The target is a Sphingomonas protein of the MoaD/ThiS family of small sulfur carriers, and the sequence shown may be just one domain of it.

Target sequence: MKVRFYGRLGEMLGAEIDVDPPAGTDTVLKLREVLVQTYPDASTDLRQRSRACIADTMVSEDHKLLGTETIEFFPPLSGG

Starting antibody Fv: VH: DVQLKQSGPGLVQPSQSLSITCTVSGFSLTDYAVHWVRQSPGKGLEWLGVIFSDGDLDYNAAFISRLTISKDNSKSQVFFKMNSLQANDTGIYYCGREPNPDIIDYWGQGTSVTVSS VL: DIQMTQTTSSLSASLGDRVTISCRASQDIRNLLNWYQQKPDGTVKLLIYYANKLHSGVPSRFSGSGSGTDYSLTISNLEQEDIATYFCQQELSVTATFGGGTKLEIK

Predicted complex (target, then binder):
Amino acid sequence: MKVRFYGRLGEMLGAEIDVDPPAGTDTVLKLREVLVQTYPDASTDLRQRSRACIADTMVSEDHKLLGTETIEFFPPLSGG
Amino acid sequence: DVQLKQSGPGLVQPSQSLSITCTVSGFSLTDYAVHWVRQSPGKGLEWLGVIFSDGDLDYNAAFISRLTISKDNSKSQVFFKMNSLQANDTGIYYCGREPNPDIIDYWGQGTSVTVSS
Amino acid sequence: DIQMTQTTSSLSASLGDRVTISCRASQDIRNLLNWYQQKPDGTVKLLIYYANKLHSGVPSRFSGSGSGTDYSLTISNLEQEDIATYFCQQELSVTATFGGGTKLEIK
């Protein structure tokens, strides 16, 4: 599946990567943790400063993954 | 068993500093951010700031000049210090755990603070 | 800042009632909305996140709905322990903002 990163994550990890997640990576949370294991220097940005989006829709951590999607990680809006 | 336990003085004199310690258990401060929120009669609930697992900070702009948040990961403690308290700073101050950005799933019991006139 | 408005500050209802509490955001917050319960003793709990997701351990009589700028919390079959003040909070921006709260009382 394709993973896109914006903001600071994009600067750290590049704008887009291809990921072949392990069997059983069937939620956004599990994918996020796979990414944290792969890129430990980005763990805080992945866990605490990014929101997942699939097909222009913000998705929760328990959102089910088929493994064929494009998922995007956006920073929260800054300030007020 | 996730818990956040708060300590600190309940009565503060005007122009003095408020210090609250949030001691956490059931999770590591290296894995979760901790937020601070207060409730006052005049302004309801206000977000004050956050310390992230890597030690980075964000503060509410209205408080940044007098608020310091820090932590000791090995002691499982988050420290809150606010200077120059006035009567309108009277309220209940909470710490809370963030599993995801800006979601606070577990809250401390609150620290009631009265700023005497 | 994103302003959150709960126009009803206080609400009285009877046991067994269905109660709906409203929250309005000053801009589209894309379902990034949480509901919190504050008991009279000051204890605060998360009820709903992402507008309609039930937090672990929250009774199924609680539900959330809405989109864009208009959101609601519904309590079906009101119980005594539901006496509390309910706050909405947007999570779209880093500077979280809260509604003014709706205090629920039993008649």
């Amino acid at each position: 599946m394709k993973v896109r990163f914006y903001g600071r994550l994009g600067e750290m990890l590049g704008a887009e990567i291809d990921v072949d997640p392990p069997a059983g990576t069937d939620t956004v949370l599990k994918l996020r943790e796979v990414l944290v294991q792969t890129y430990p220097d980005a763990s805080t940005d992945l866990r605490q400063r990014s929101r997942a989006c699939i097909a222009d829709t913000m998705v929760s951590e328990d959102h089910k993954l088929l493994g064929t999607e494009t998922i995007e990680f956006f920073p929260p809006l800054s300030g007020g | 068993d996730v818990q956040l336990k708060q300590s600190g003085p309940g009565l503060v004199q005007p122009s003095q500093s408020l210090s609250i310690t949030c001691t956490v258990s059931g999770f590591s401060l290296t894995d979760y951010a901790v937020h601070w929120v207060r409730q006052s009669p005049g302004k309801g609930l206000e977000w004050l700031g956050v310390i992230f697992s890597d030690g980075d900070l964000d503060y509410n702009a209205a408080f940044i000049s007098r608020l310091t948040i820090s932590k000791d990961n090995s002691k499982s403690q988050v420290f809150f210090k606010m200077n120059s308290l006035q009567a309108n700073d009277t309220g209940i101050y909470y710490c809370g755990r963030e599993p995801n950005p800006d979601i606070i799933d577990y809250w401390g019991q609150g620290t009631s603070v009265t700023v005497s006139s | 800042d994103i302003q959150m408005t709960q126009t009803t500050s206080s609400l009285s209802a009877s046991l067994g009632d269905r109660v709906t509490i409203s929250c309005r955001a000053s801009q589209d917050i894309r379902n990034l909305l949480n509901w919190y319960q504050q008991k009279p003793d000051g204890t605060v709990k998360l009820l709903i996140y992402y507008a309609n997701k039930l937090h672990s351990g929250v009774p199924s009589r609680f539900s959330g709905s809405g989109s864009g700028t208009d959101y609601s919390l519904t309590i079906s079959n009101l119980e005594q322990e539901d006496i509390a003040t309910y706050f909405c909070q947007q999570e779209l921006s880093v500077t979280a903002t809260f509604g003014g709260g709706t205090k629920l009382e039993i008649k």

The site takes in the target's helical Arg8, Thr44, Arg47 and Gln48, Arg51 on a strand, loop residues including Arg49 and Met58 to Glu61, and the tail from Pro76 to Gly80. Antibody residues are marked VH or VL and numbered sequentially along each chain; all others belong to the target. Every structure and binding outcome here is computed, and none has been measured. Each mutant is built on the running best, initially the starting Fv, and compared with it.

## VH 101 and VL 95

VH Pro101 in CDR-H3 rests against Gln48, while VL Thr95 in CDR-L3 grazes Gly79 and Gly80. What follows from swapping VH Pro101 to Glu and VL Thr95 to Ser?

Prediction: The mutant underperforms in silico and has no reliable pose. A charge may be unwelcome at VH 101, but the two swaps cannot be separated.

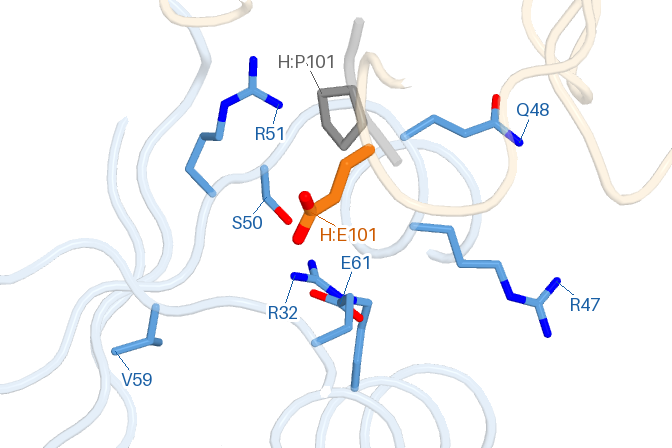
VH Pro101 to Glu near target Gln48 and Arg51, with the old side chain gray, the new one orange and target residues blue. Throughout, dashed lines are the polar contacts of just the one model drawn; some don't hold up in repeat predictions, and the text doesn't count them.

## VH 102

VH Asp102 in CDR-H3 forms a salt bridge with Arg51. Does the extra reach of VH Asp102 to Glu matter?

Prediction: Modelled binding is about unchanged, and the swap is not kept. Glu only brushes Arg51 and Pro76, which suggests the salt bridge is dispensable.

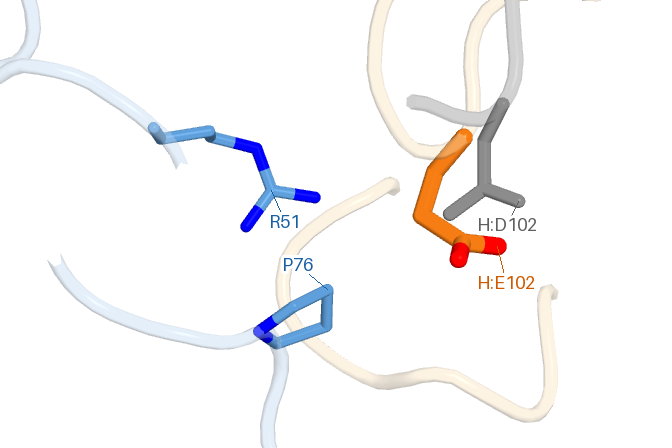
VH Asp102 to Glu, with target Arg51 and Pro76.

## VL 50

VL Tyr50 in CDR-L2 lies against Val59 and Ser60. What does VL Tyr50 to Arg do?

Prediction: This swap is predicted to weaken binding greatly, and no dependable pose emerges. A flexible cation is probably a poor substitute for a flat ring against this loop, especially with Arg51 nearby.

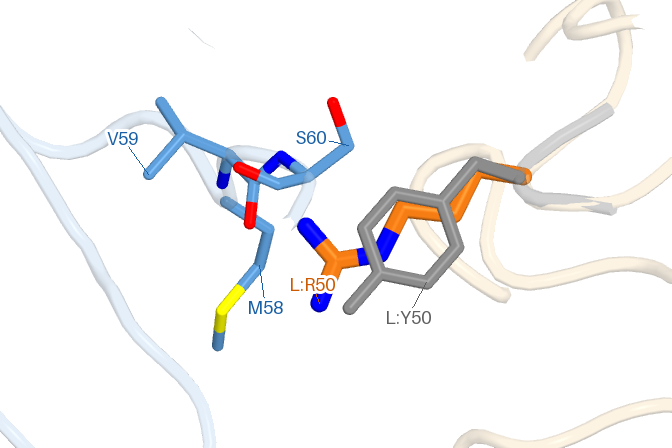
VL Tyr50 to Arg, laid onto the earlier design's pose, with target Met58, Val59 and Ser60.

## VH 31, VH 54 and VL 53

VH Asp31 in CDR-H1 makes a backbone hydrogen bond to Gln48. VH Asp54 in CDR-H2 touches Thr44 and pairs with Arg49, and VL Lys53 in CDR-L2 skims Ser60 and Asp62. How do VH Asp31 to Ala, VH Asp54 to Lys and VL Lys53 to Glu fare together?

Prediction: The mutant is far less likely to bind, by the model, and cannot be placed with confidence. Repulsion between VH Lys54 and Arg49 is plausible, though any of the swaps could contribute.

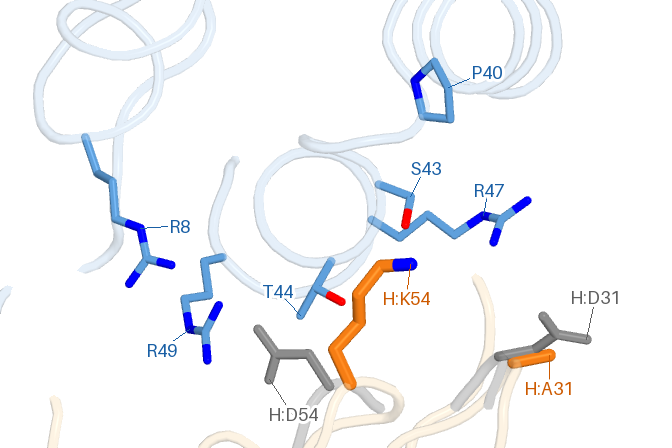
VH Asp54 to Lys and VH Asp31 to Ala, laid onto the earlier design's pose, near target Thr44, Arg47 and Arg49.

## VL 91 and VL 94

In CDR-L3, VL Glu91 holds Arg51 through a backbone hydrogen bond and a salt bridge. VL Val94 contacts Pro76 and bonds to Leu77, backbone to backbone. What about VL Glu91 to Leu with VL Val94 to Thr?

Prediction: This is a poorer predicted binder, with an uncertain pose. Thr may be too polar beside Pro76, or Leu may fit badly; neither is tested alone.

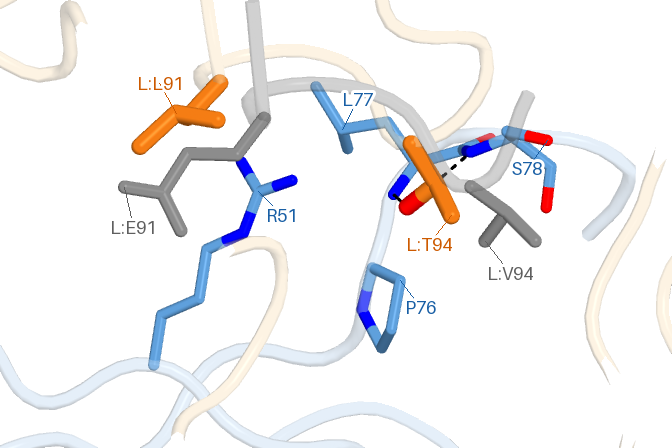
VL Val94 to Thr and VL Glu91 to Leu, with target Arg51, Pro76 and Leu77.

## VL 91

VL Glu91 to Asp shortens the acid that pairs with Arg51. Does length count here?

Prediction: The mutant performs about the same in silico and is set aside. The salt bridge and backbone hydrogen bond both survive, so either length seems to fit.

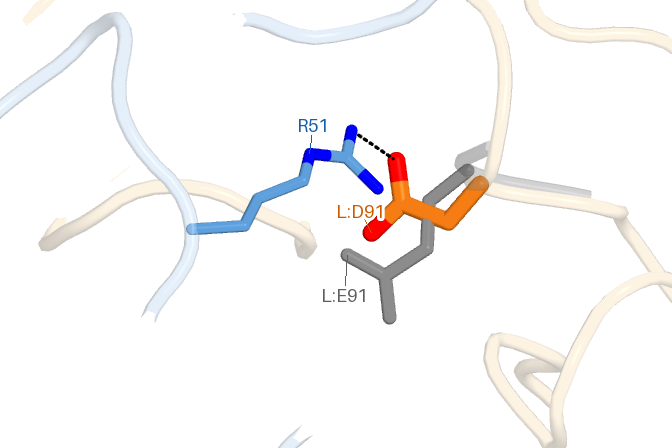
VL Glu91 to Asp, with target Arg51.

## VH 32

VH Tyr32 in CDR-H1 has only glancing contact with Gln48. What comes of VH Tyr32 to Asn?

Prediction: Binding is predicted to weaken, and the pose becomes unreliable. So slight a contact does not explain this; the ring may support the antibody's own loops.

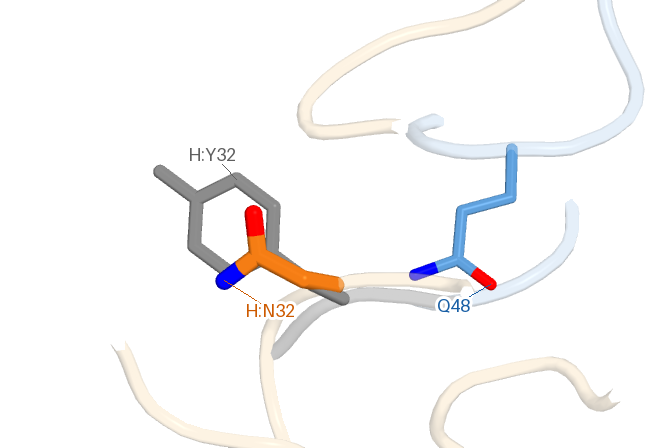
VH Tyr32 to Asn, with target Gln48.

## VH 52 and VH 101

VH Phe52 in CDR-H2 lies across Gln48 and Arg49, and VH Pro101 also meets Gln48. What if we swap VH Phe52 to Trp and VH Pro101 to Ala?

Prediction: The mutant underperforms badly in silico, with no trustworthy pose. Trp may crowd the site, Ala may leave a gap, or both.

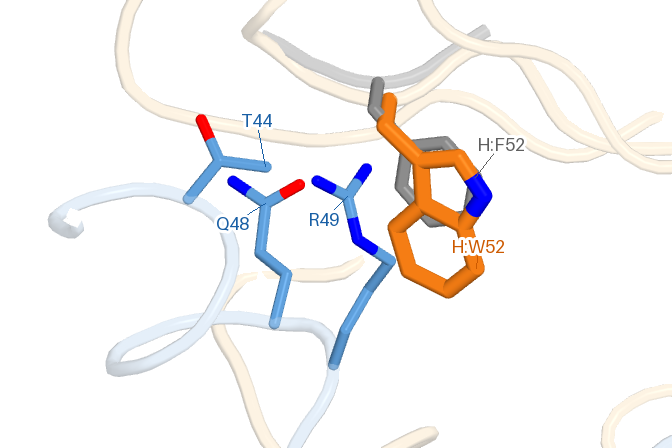
VH Phe52 to Trp, with target Thr44, Gln48 and Arg49.

## VH 33, VH 52 and VH 101

VH Ala33 in CDR-H1 just reaches Gln48, which VH Phe52 and VH Pro101 contact more fully. How does the site respond to VH Ala33 to His, VH Phe52 to Tyr and VH Pro101 to Phe?

Prediction: The result is a much poorer predicted binder that finds no settled pose. Every swap adds bulk around Gln48, so crowding is a reasonable guess.

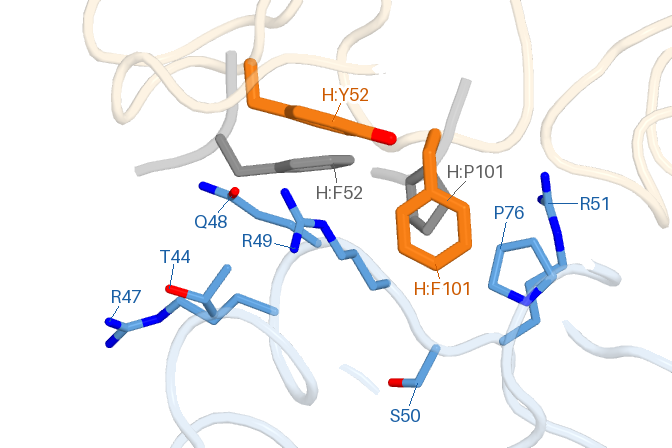
VH Pro101 to Phe and VH Phe52 to Tyr, near target Gln48, Arg49 and Arg51.

## VH 101, VH 102 and VL 93

VH Pro101 meets Gln48, VH Asp102 pairs with Arg51, and VL Ser93 in CDR-L3 touches Leu77. Where do VH Pro101 to Val, VH Asp102 to Gln and VL Ser93 to Met lead?

Prediction: The mutant outperforms the running best in silico and takes its place. VH Val101 contacts the stretch from Gln48 to Arg51, plus Pro76, while VH Gln102 only brushes Arg51 and Pro76. VL Met93 stays against Leu77, and VL Val94 gains Ser78. Broader packing may outweigh the lost salt bridge, though the swaps share the credit.

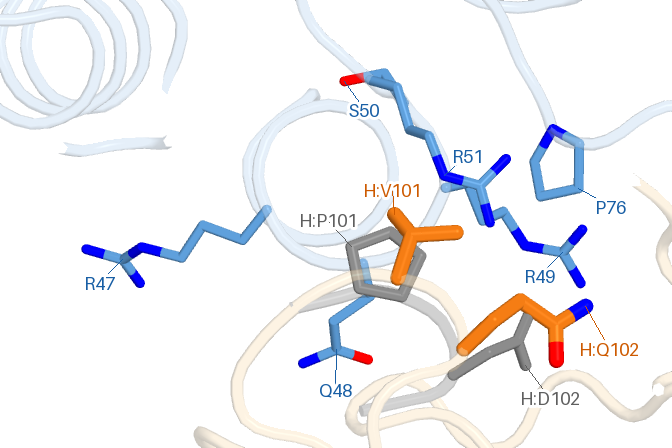
VH Pro101 to Val and VH Asp102 to Gln, with target Arg47 to Arg51 and Pro76.

## VH 58

VH Asp58 in CDR-H2 has no lasting contact with the target. Does VH Asp58 to Lys make a difference?

Prediction: By the model, the mutant is less likely to bind. Lys makes no steady contact either. VH Asp31 gains a salt bridge to Arg47, but VH Asp56 loses its own to Arg49, and VL Leu92 loses its backbone bond to Leu77. Positive charge near Arg49 may unsettle the interface.

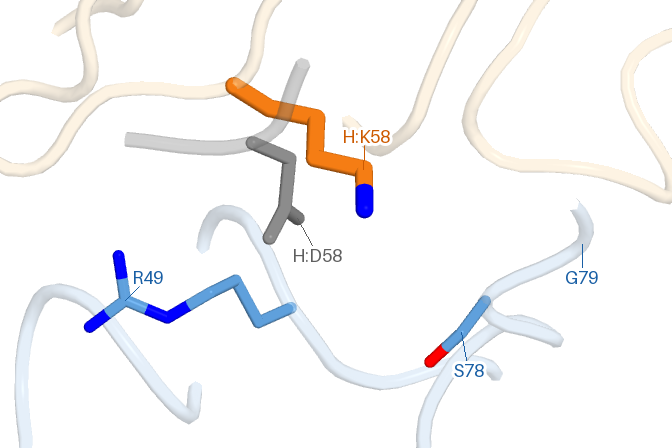
VH Asp58 to Lys, with target Arg49, Ser78 and Gly79.

## VH 52

VH Phe52 still covers Gln48 and Arg49. What is the effect of VH Phe52 to Ser alone?

Prediction: A large loss of binding is predicted, with no credible pose. Ser presumably cannot replace the ring's broad contact with those long side chains.

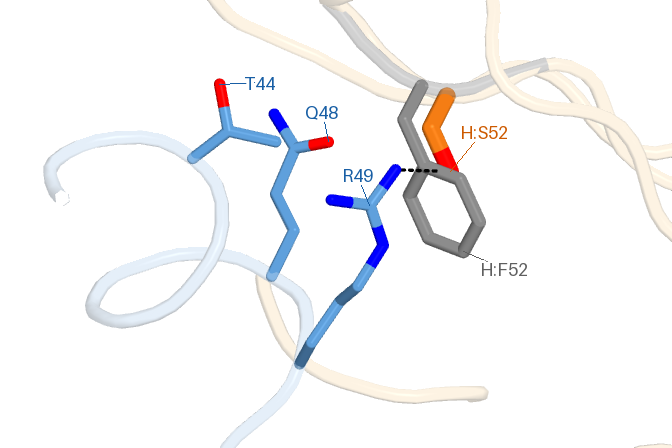
VH Phe52 to Ser, with target Thr44, Gln48 and Arg49.

## VH 99 and VH 100

In CDR-H3, VH Pro99 grazes Arg47 and VH Asn100 sits against Glu61. What happens with VH Pro99 to Lys and VH Asn100 to Gln?

Prediction: This better predicted binder becomes the running best. VH Gln100 keeps Glu61, and VH Lys99 finds no steady partner. VH Ser53 loses its hydrogen bond to Thr44, VH Val101 leaves Gln48, and VL Tyr50 leaves Ser60. These contacts do not explain the gain; removing proline might let the loop relax.

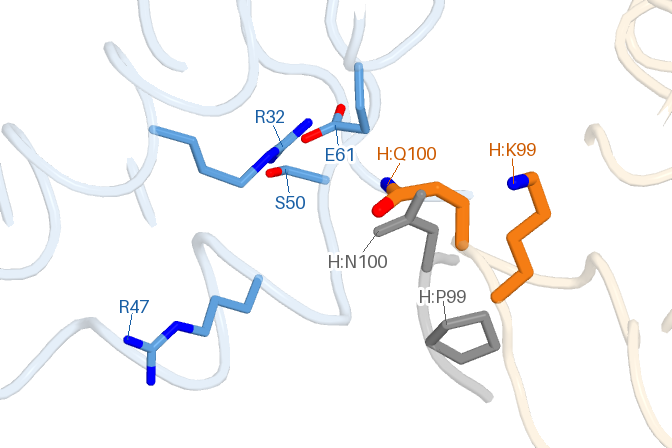
VH Asn100 to Gln and VH Pro99 to Lys, near target Arg47 and Glu61.

## VL 32

VL Leu32 in CDR-L1 nestles against Arg51 and Met58. How does VL Leu32 to Phe compare?

Prediction: It underperforms by a wide margin in silico. Phe keeps both partners and VH Val101 regains Gln48, but VL Tyr50 trades Met58 and Val59 for Ser60, which VL Tyr49 loses. The larger ring seems to displace CDR-L2.

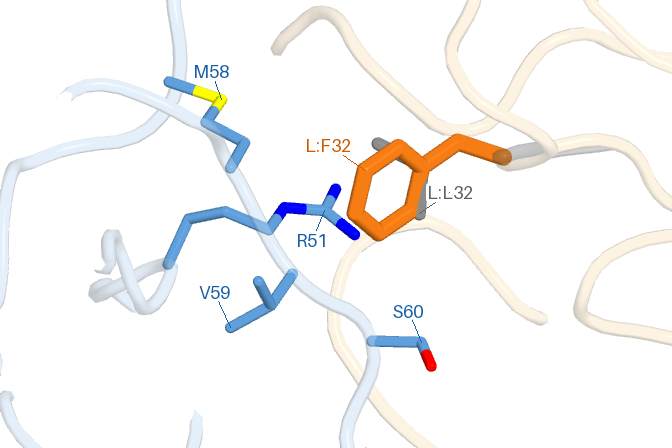
VL Leu32 to Phe, with the old binder laid onto the new pose, near target Arg51, Met58 and Val59.

## VL 91 again

In the running best, VL Glu91 keeps its backbone hydrogen bond to Arg51 but no longer shows the salt bridge. What does VL Glu91 to Ile bring?

Prediction: The swap is predicted to strengthen binding and is carried forward. The backbone bond remains, VH Gln102 now hydrogen-bonds to Arg51 and rests on Pro76, and VH Val101 recovers Gln48. Shedding an unpaired acid may help CDR-H3 settle. The earlier Leu is no direct comparison, since it came with another swap and replaced an intact salt bridge.

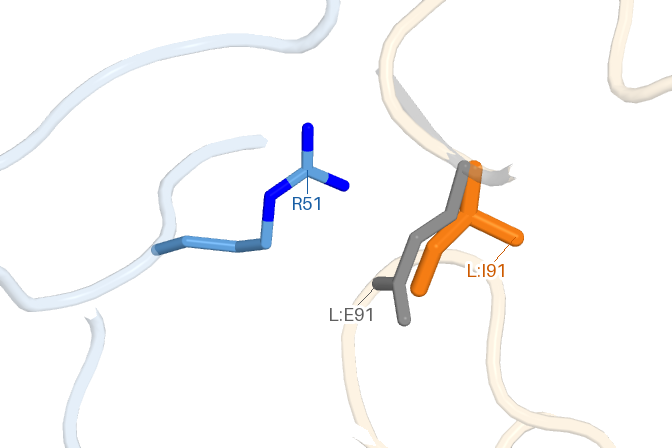
VL Glu91 to Ile, with target Arg51.

## VL 33

VL Leu33 in CDR-L1 makes no consistent target contact. Does VL Leu33 to Val change anything?

Prediction: The mutant is about as likely to bind, by the model, and is not kept. Val also stays clear of the target, which probably explains the tie.

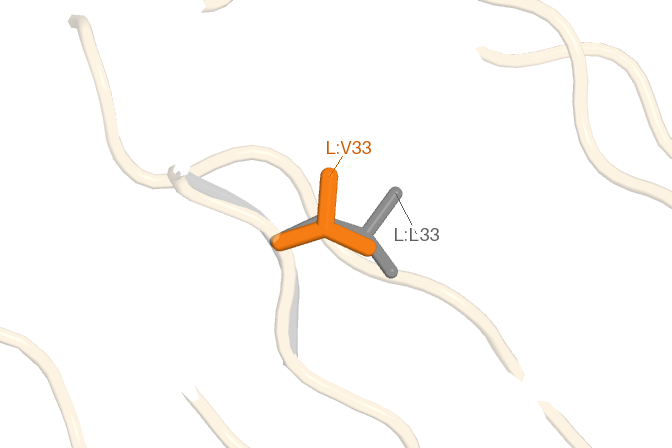
VL Leu33 to Val, with no target residue close enough to draw.

## What the target wants

The overall best carries Lys99, Gln100, Val101 and Gln102 in VH, and Ile91 and Met93 in VL. It is a far better predicted binder than the starting Fv, with a confidently modelled interface.

Final Fv: VH: DVQLKQSGPGLVQPSQSLSITCTVSGFSLTDYAVHWVRQSPGKGLEWLGVIFSDGDLDYNAAFISRLTISKDNSKSQVFFKMNSLQANDTGIYYCGREKQVQIIDYWGQGTSVTVSS VL: DIQMTQTTSSLSASLGDRVTISCRASQDIRNLLNWYQQKPDGTVKLLIYYANKLHSGVPSRFSGSGSGTDYSLTISNLEQEDIATYFCQQILMVTATFGGGTKLEIK

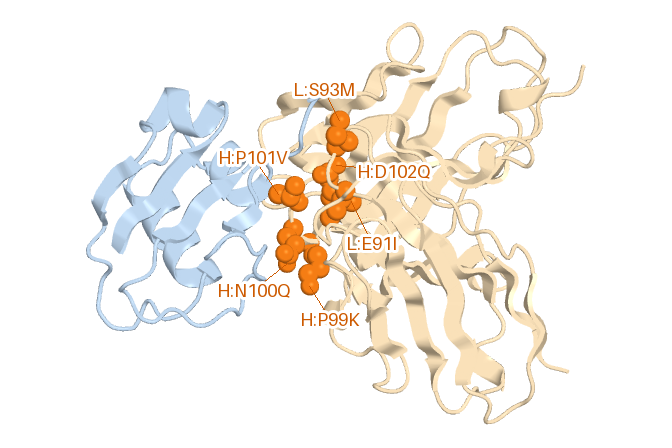
The final complex, with the target pale blue, the binder pale orange and side chains that differ from the start as orange spheres.

Around Gln48 and Arg49, the predictions favor Phe at VH 52 and, within the combinations tried, a compact hydrophobic Val at VH 101. VH Asp31 and VH Ser53 supply hydrogen bonds to Gln48. CDR-H2 is best kept acidic, with VH Asp56 pairing with Arg8 and Arg49, and VH Asp58 ultimately joining it at Arg49.

Arg51 appears to need no salt bridge: the favored arrangement offers hydrogen bonds from VH Gln102 and the backbone of VL Ile91, with VL Leu32 and VL Tyr50 packed against it and Met58. The target's tail is held by backbone bonds from VL Leu92 and VL Val94 to Leu77, with VL Met93 alongside.

The predictions argue against positive charge in CDR-H2 or at VL 50, against losing the rings at VH 32 and VH 52, and against extra bulk at VL 32 or, less certainly, around Gln48.